# Single mutations in a minibinder against a DUF7448 domain-containing protein

A tyrosine on a loop of the target, a DUF7448 domain-containing protein, marked the site covered by this 80-residue minibinder. It belonged to a largely nonpolar patch of leucines, phenylalanines and prolines, bordered by acidic residues. All structures and rankings below came from computational prediction, and none was measured.

Target sequence: MKIKEVNTNYILFDNGSRITFDHEQDCCETNYADFEQLEDLALEYEFENDLIFEVVPENGFRFGSKGTPMFFIPCYSDQNGYYSSDIDIFYDGRHVFNVDCEERIY

Starting binder sequence: KSARLKERLKSMSPKEKESFVLNKALLAILLAESAGEGVIFKNLSSKEIKKVAEDVFQKYFGKPDEAIVRRVVAQIRALQ

Here is the predicted structure of the unmutated complex.
Amino acid sequence: MKIKEVNTNYILFDNGSRITFDHEQDCCETNYADFEQLEDLALEYEFENDLIFEVVPENGFRFGSKGTPMFFIPCYSDQNGYYSSDIDIFYDGRHVFNVDCEERIY
Amino acid sequence: KSARLKERLKSMSPKEKESFVLNKALLAILLAESAGEGVIFKNLSSKEIKKVAEDVFQKYFGKPDEAIVRRVVAQIRALQ
């Protein structure tokens, strides 16, 4: 499968599967995975139809095909320091793991 | 490159540039390996990885930032 579309909310593969994130927002934080880092990066690269995932503590996560090096998705929490900085990662609707984002205090 | 990508490149922080260069360098290595160009990812030296990272940085951002390149090399080495 190849990446078909990347936007702020997801990575969509040409087989219809998606990498997404979710965060139950309290008030004023914005926690997200920066999928747009991969915009135009992996459109030519062929992935296996199943992906593996790895946490990068307090920084984001990696994903890729089994037995190959992984791509990195940075995860950020834009906040004032009072809110949680984690997000949940999903692949094709399956919960993969919870990751702690890098905090960016404003 | 699209006009959208060019605008994003202008607005990238140093940390965003690091992630972008990491992913682009890794992609370049993996595509070269799959194309039979004599590249074996597991066997690349730090010097060879540094060259790829510098070339990617130069292509998108101009003169390579040594600190960013060093961190990209370390991260790619960790994947070997």

The binder's second helix formed most of the starting interface, laying Leu26, Leu27, Leu30 and Leu31 across target Leu41, Tyr45, Pro69 and Phe71. Binder Arg4, Arg8 and Lys15 paired with target carboxylates. Each step made one mutation in the template, meaning the highest-ranked design up to that point.

## Step 1: Lys24→His

Lys24→His ranked higher than the starting design and became the template. In helix 2, the lysine had hydrogen-bonded to the backbone of target Asp40. Histidine bonded to the Asp40 side chain instead and stayed against target Leu41. Hydrogen bonds also appeared from binder Ser19 to target Gln37 and from binder Tyr60 to Asp40, suggesting that the compact ring allowed a better polar fit.

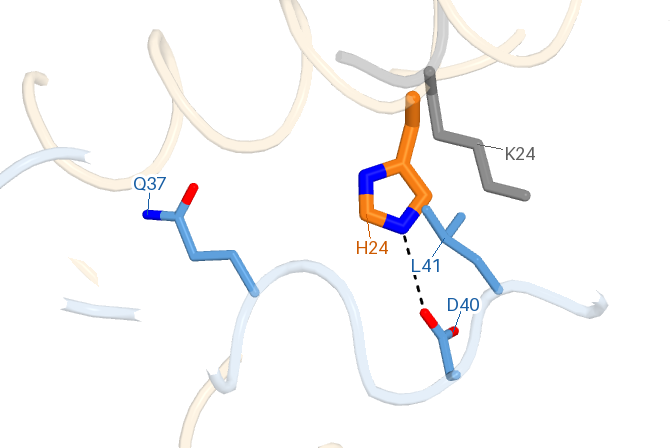
Lys24→His, with the old side chain in gray, the new one in orange, and target Gln37, Asp40 and Leu41 in blue. Each close-up shows one of several predicted models, with close polar atoms joined by dashes; the text goes by what most predictions agree on, which may be fewer bonds.

## Step 2: Lys1→Arg

Lys1→Arg left the ranking essentially unchanged and was not kept. The terminal lysine had only grazed target Glu39, and arginine found no lasting partner. Binder Arg4 gained a salt bridge to Glu39, without evident benefit.

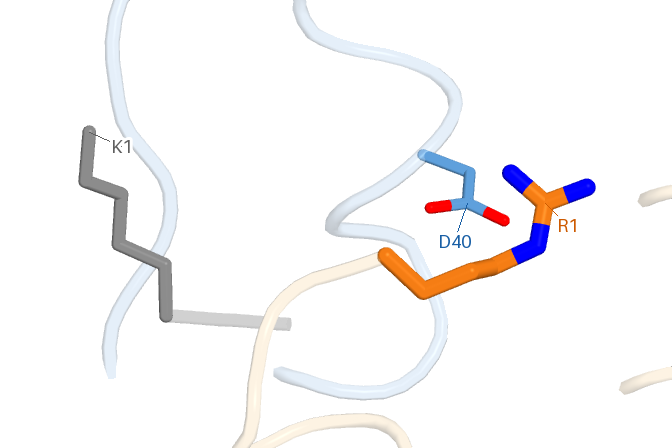
Lys1→Arg near target Asp40, with the old binder superimposed on the new pose.

## Step 3: Leu30→Phe

The Leu30→Phe variant ranked lower. Leucine had nestled against target Tyr45 and Pro69, whereas with phenylalanine the binder could not be placed reliably. The larger, rigid ring may have crowded this part of helix 2 against the target.

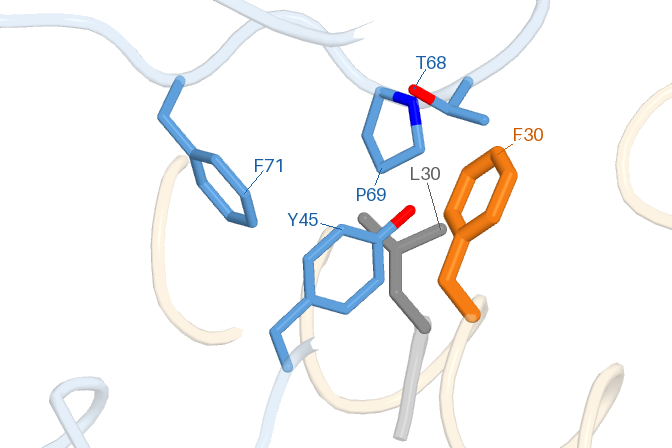
Leu30→Phe with target Tyr45, Thr68, Pro69 and Phe71.

## Step 4: Ser34→Arg

Ser34→Arg ranked higher and was carried forward. Serine, late in helix 2, had made no persistent contact. Arginine was long enough to lie against target Tyr45 and hydrogen-bond to both that residue and the backbone of target Glu46. Its reach may have helped, as may its greater tendency to form a helix.

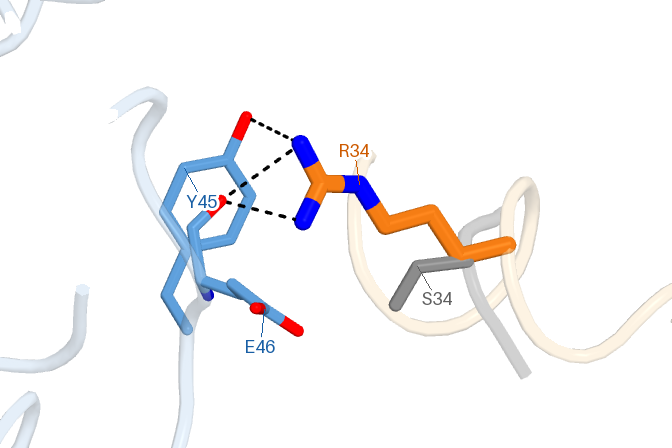
Ser34→Arg with target Tyr45 and Glu46.

## Step 5: Gln75→Asn

With Gln75→Asn, the design ranked about level with the template, which was retained. Neither amide engaged the target consistently from this position in helix 4, so shortening the side chain probably mattered little.

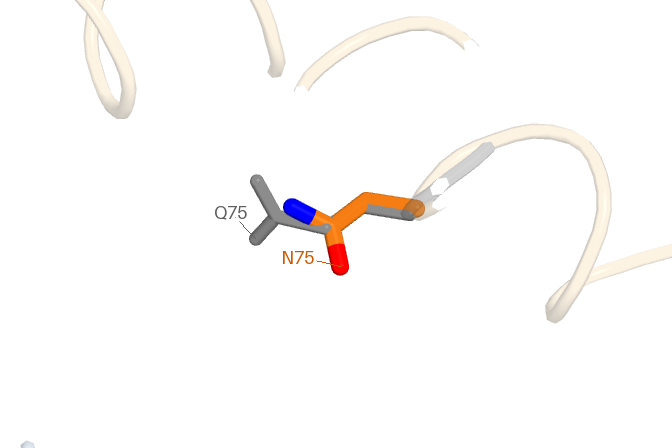
Gln75→Asn, with no target residue near enough to be drawn.

## Step 6: Glu16→Phe

Glu16→Phe ranked far lower. Although close to the like charge of target Asp34, this helix 2 glutamate had formed a salt bridge with target Arg104 and rested on Tyr76. Phenylalanine exchanged these for contact with target Gln37. Elsewhere, binder Ser19 left target Pro74, and binder Phe20 and Tyr60 lost their hydrogen bonds to Gln37 and Asp40, respectively. The charge pair apparently outweighed the nearby repulsion and helped seat the helix.

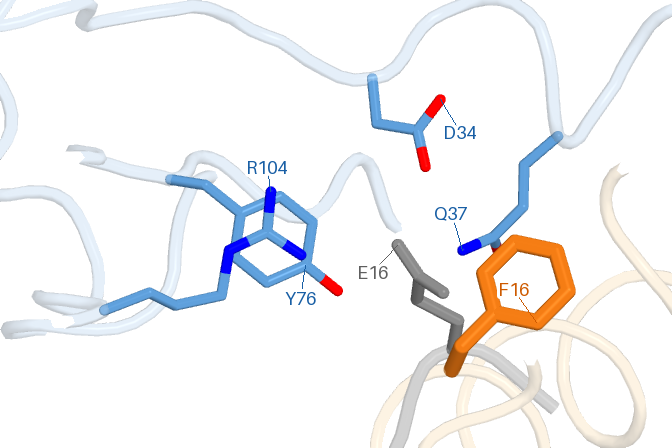
Glu16→Phe with target Asp34, Gln37, Tyr76 and Arg104.

## Step 7: Leu79→Gln

Leu79→Gln moved the design higher and entered the template. Leucine in helix 4 had touched target Pro69. Glutamine preserved that contact, extended it to target Met70 and hydrogen-bonded to the Met70 backbone, which a hydrocarbon side chain cannot do. This seemed to more than offset the loss of contact between binder Leu26 and Pro69.

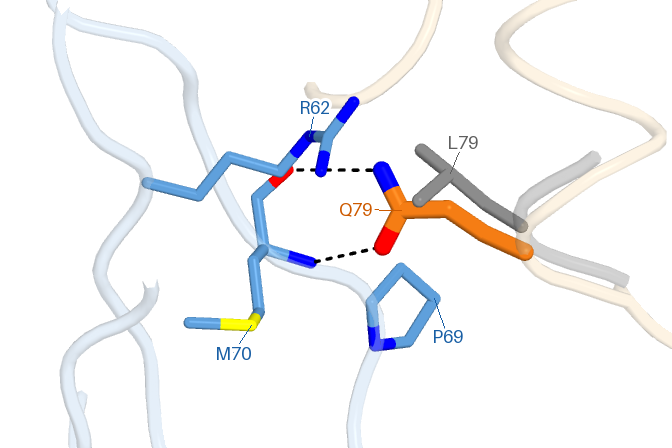
Leu79→Gln with target Arg62, Pro69 and Met70.

## Step 8: Phe20→Glu

A lower ranking followed Phe20→Glu. Phenylalanine in helix 2 had leaned on target Gln37 and bonded to it through the binder backbone, but glutamate hardly reached it. The salt bridge from binder Arg8 to target Asp34 disappeared, as did the backbone bond from binder Glu16 to Gln37. Added negative charge was probably unwelcome beside this acidic stretch.

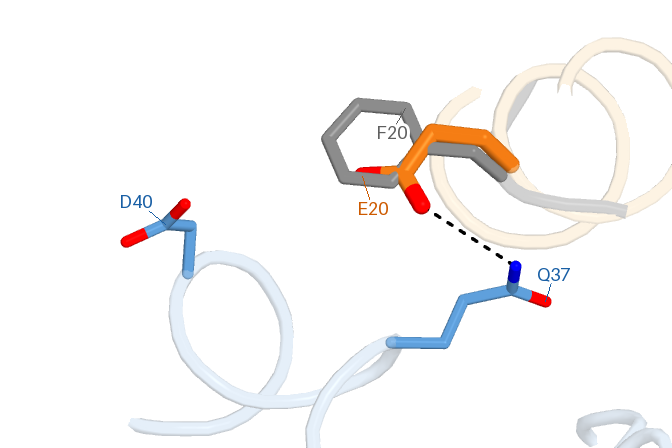
Phe20→Glu with target Gln37 and Asp40.

## Step 9: Gln79→Met

Gln79→Met ranked lower, so glutamine stayed. Methionine kept only the contact with target Pro69, and binder Leu26 returned to that proline, repeating the pattern seen with leucine. Methionine resembles glutamine in size but lacks the amide, which pointed to the bond with the target Met70 backbone as glutamine's advantage.

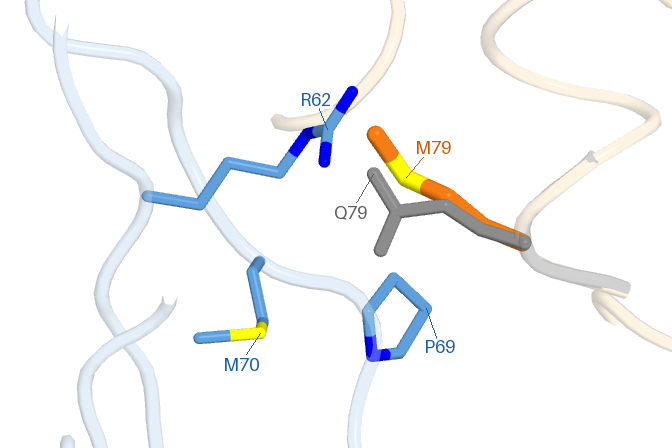
Gln79→Met with target Arg62, Pro69 and Met70.

## Step 10: Leu27→Asp

Leu27→Asp sent the design far lower in the ranking. From the middle of helix 2, leucine had covered target Leu41 and Tyr45. The aspartate variant yielded no dependable pose, so its contacts were unknown. A likely cause was the cost of stripping water from a carboxylate against a nonpolar surface.

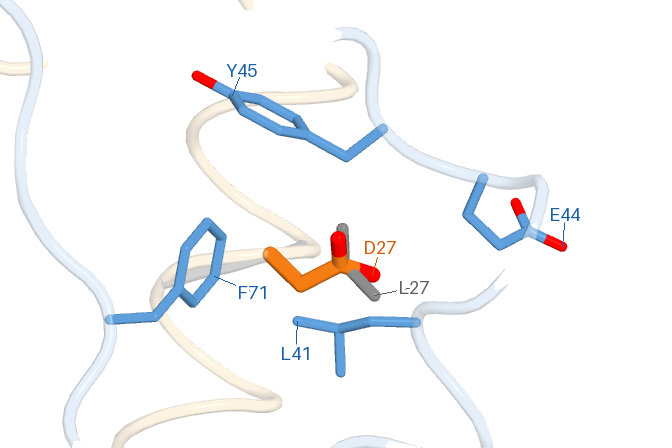
Leu27→Asp superimposed on the earlier design's pose, with target Leu41, Glu44, Tyr45 and Phe71.

## Step 11: Arg8→Tyr

The Arg8→Tyr mutation ranked lower than the template. Arginine in helix 1 had formed a salt bridge with target Asp34, while tyrosine merely brushed Asp34, Glu36 and Gln37. A neutral ring was apparently a poor substitute for positive charge at this acidic edge.

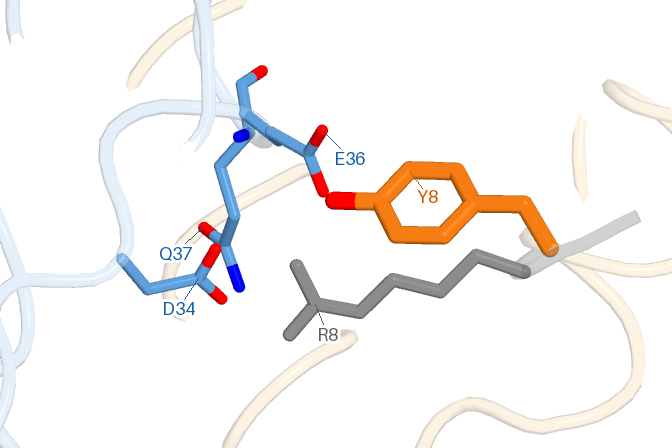
Arg8→Tyr with target Asp34, Glu36 and Gln37.

## Step 12: Lys15→Arg

Lys15→Arg made no appreciable difference to the ranking, and lysine remained. Both residues, early in helix 2, lay against target Glu102 and formed a salt bridge with it, suggesting that either positive group would serve.

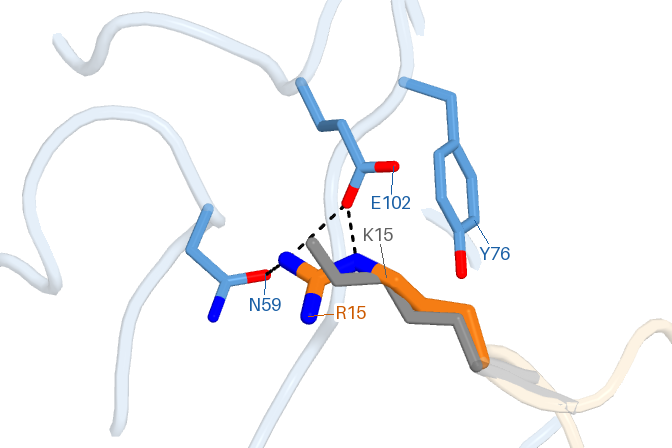
Lys15→Arg with target Asn59, Tyr76 and Glu102.

## Step 13: Arg34→Glu

Arg34→Glu ranked on a par with the template and was not adopted. Glutamate gave up arginine's interactions with target Tyr45 and only skimmed Glu46. Binder Leu27 also lost touch with Tyr45, while binder His24 regained its bond to target Asp40. These contacts did not explain the tie. Both arginine and glutamate favor helices more than serine does, so the gain in step 4 may have owed little to arginine's particular bonds.

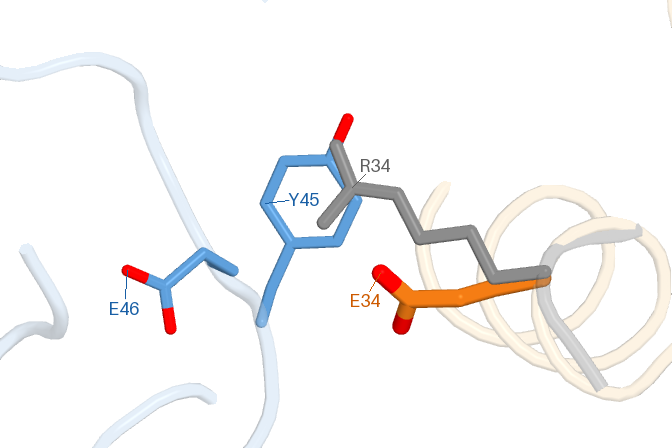
Arg34→Glu with target Tyr45 and Glu46.

## Step 14: Phe20→Thr

Phe20→Thr ranked far higher and became the template. Threonine kept the backbone hydrogen bond to target Gln37 and replaced the ring's packing with a side-chain bond to the same residue. The backbone of binder Leu5 now bonded to target Glu39, binder Arg8 paired with target Glu36, and binder His24 bonded to target Asp40, although binder Glu16 lost its backbone bond to Gln37. A small, neutral, polar residue plausibly let the binder settle better along this target helix.

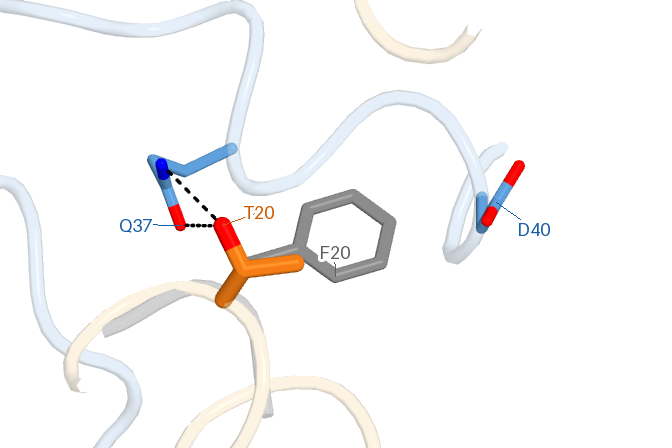
Phe20→Thr with target Gln37 and Asp40.

## Step 15: Leu31→Lys

With Leu31→Lys, the design ranked far lower. Leucine in helix 2 had rested on target Tyr45, whereas lysine formed a salt bridge with target Glu44. Binder Arg4 stopped packing against target Glu36, and binder Leu5 lost its bond to target Glu39. The new charge pair seemed unable to replace nonpolar contact with the tyrosine.

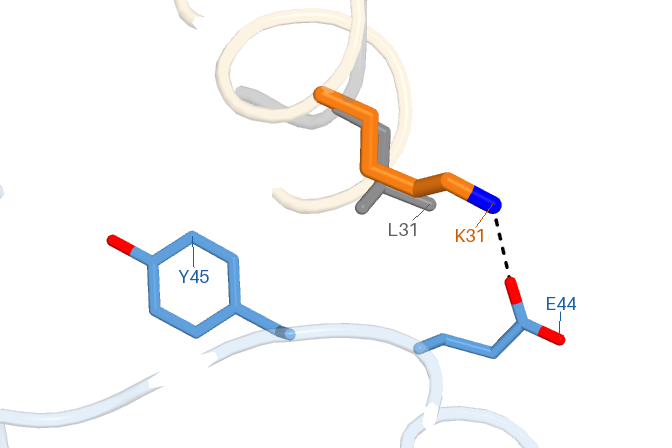
Leu31→Lys with target Glu44 and Tyr45.

## Step 16: Thr20→Tyr

Thr20→Tyr ranked lower, leaving threonine in place. Tyrosine retained the backbone bond to target Gln37 and lay against it, but its hydroxyl bonded to target Asp40 instead. Binder Arg8 traded its salt bridge with target Glu36 for packing and a bond to that residue's backbone, and binder Glu16 recovered its bond to Gln37. Binder Arg4 lost its packing on Glu36, and Leu5 its bond to target Glu39. Restoring a bulky ring thus appeared to undo part of threonine's fit.

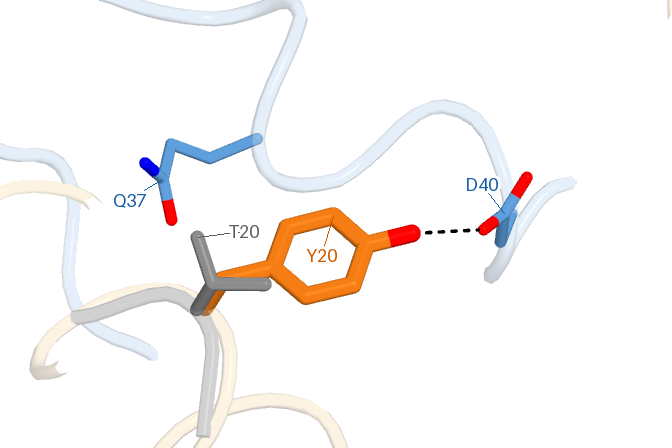
Thr20→Tyr with target Gln37 and Asp40.

## The design with Phe20→Thr, Lys24→His, Ser34→Arg and Leu79→Gln

The template from step 14 was the best design overall. It ranked far higher than the start, and its interface was predicted with confidence.

Final binder sequence: KSARLKERLKSMSPKEKESTVLNHALLAILLAERAGEGVIFKNLSSKEIKKVAEDVFQKYFGKPDEAIVRRVVAQIRAQQ

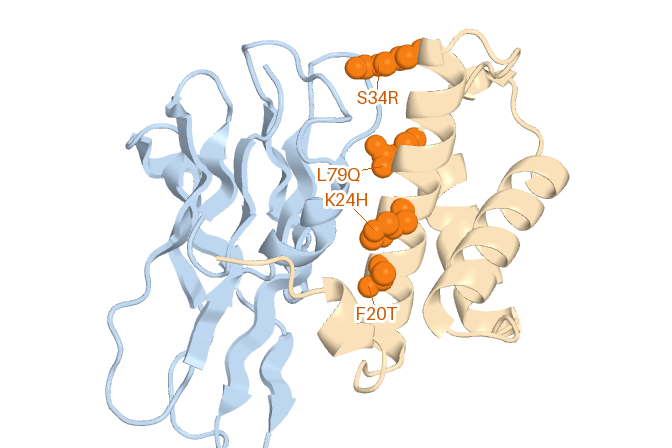
The whole final complex, with the target in pale blue, the binder in pale orange and side chains that differ from the start as orange spheres.

The predictions favored a binder helix with leucines at positions 27, 30 and 31 over the patch around target Tyr45. Beside this core, they favored hydrogen bonds from binder Thr20 to target Gln37, His24 to target Asp40, and Gln79 to the target Met70 backbone. Complementary charges completed the interface: arginine at position 8 for target Asp34 and Glu36, lysine or arginine at 15 for Glu102, and glutamate at 16 for Arg104. Binder position 34 accepted a long side chain of either charge, and positions 1 and 75 tolerated conservative mutations.

The predictions disfavored aspartate at binder position 27, lysine at 31, phenylalanine at 30, an acid or a bulky ring at 20, and aromatic replacements for the charges at 8 and 16.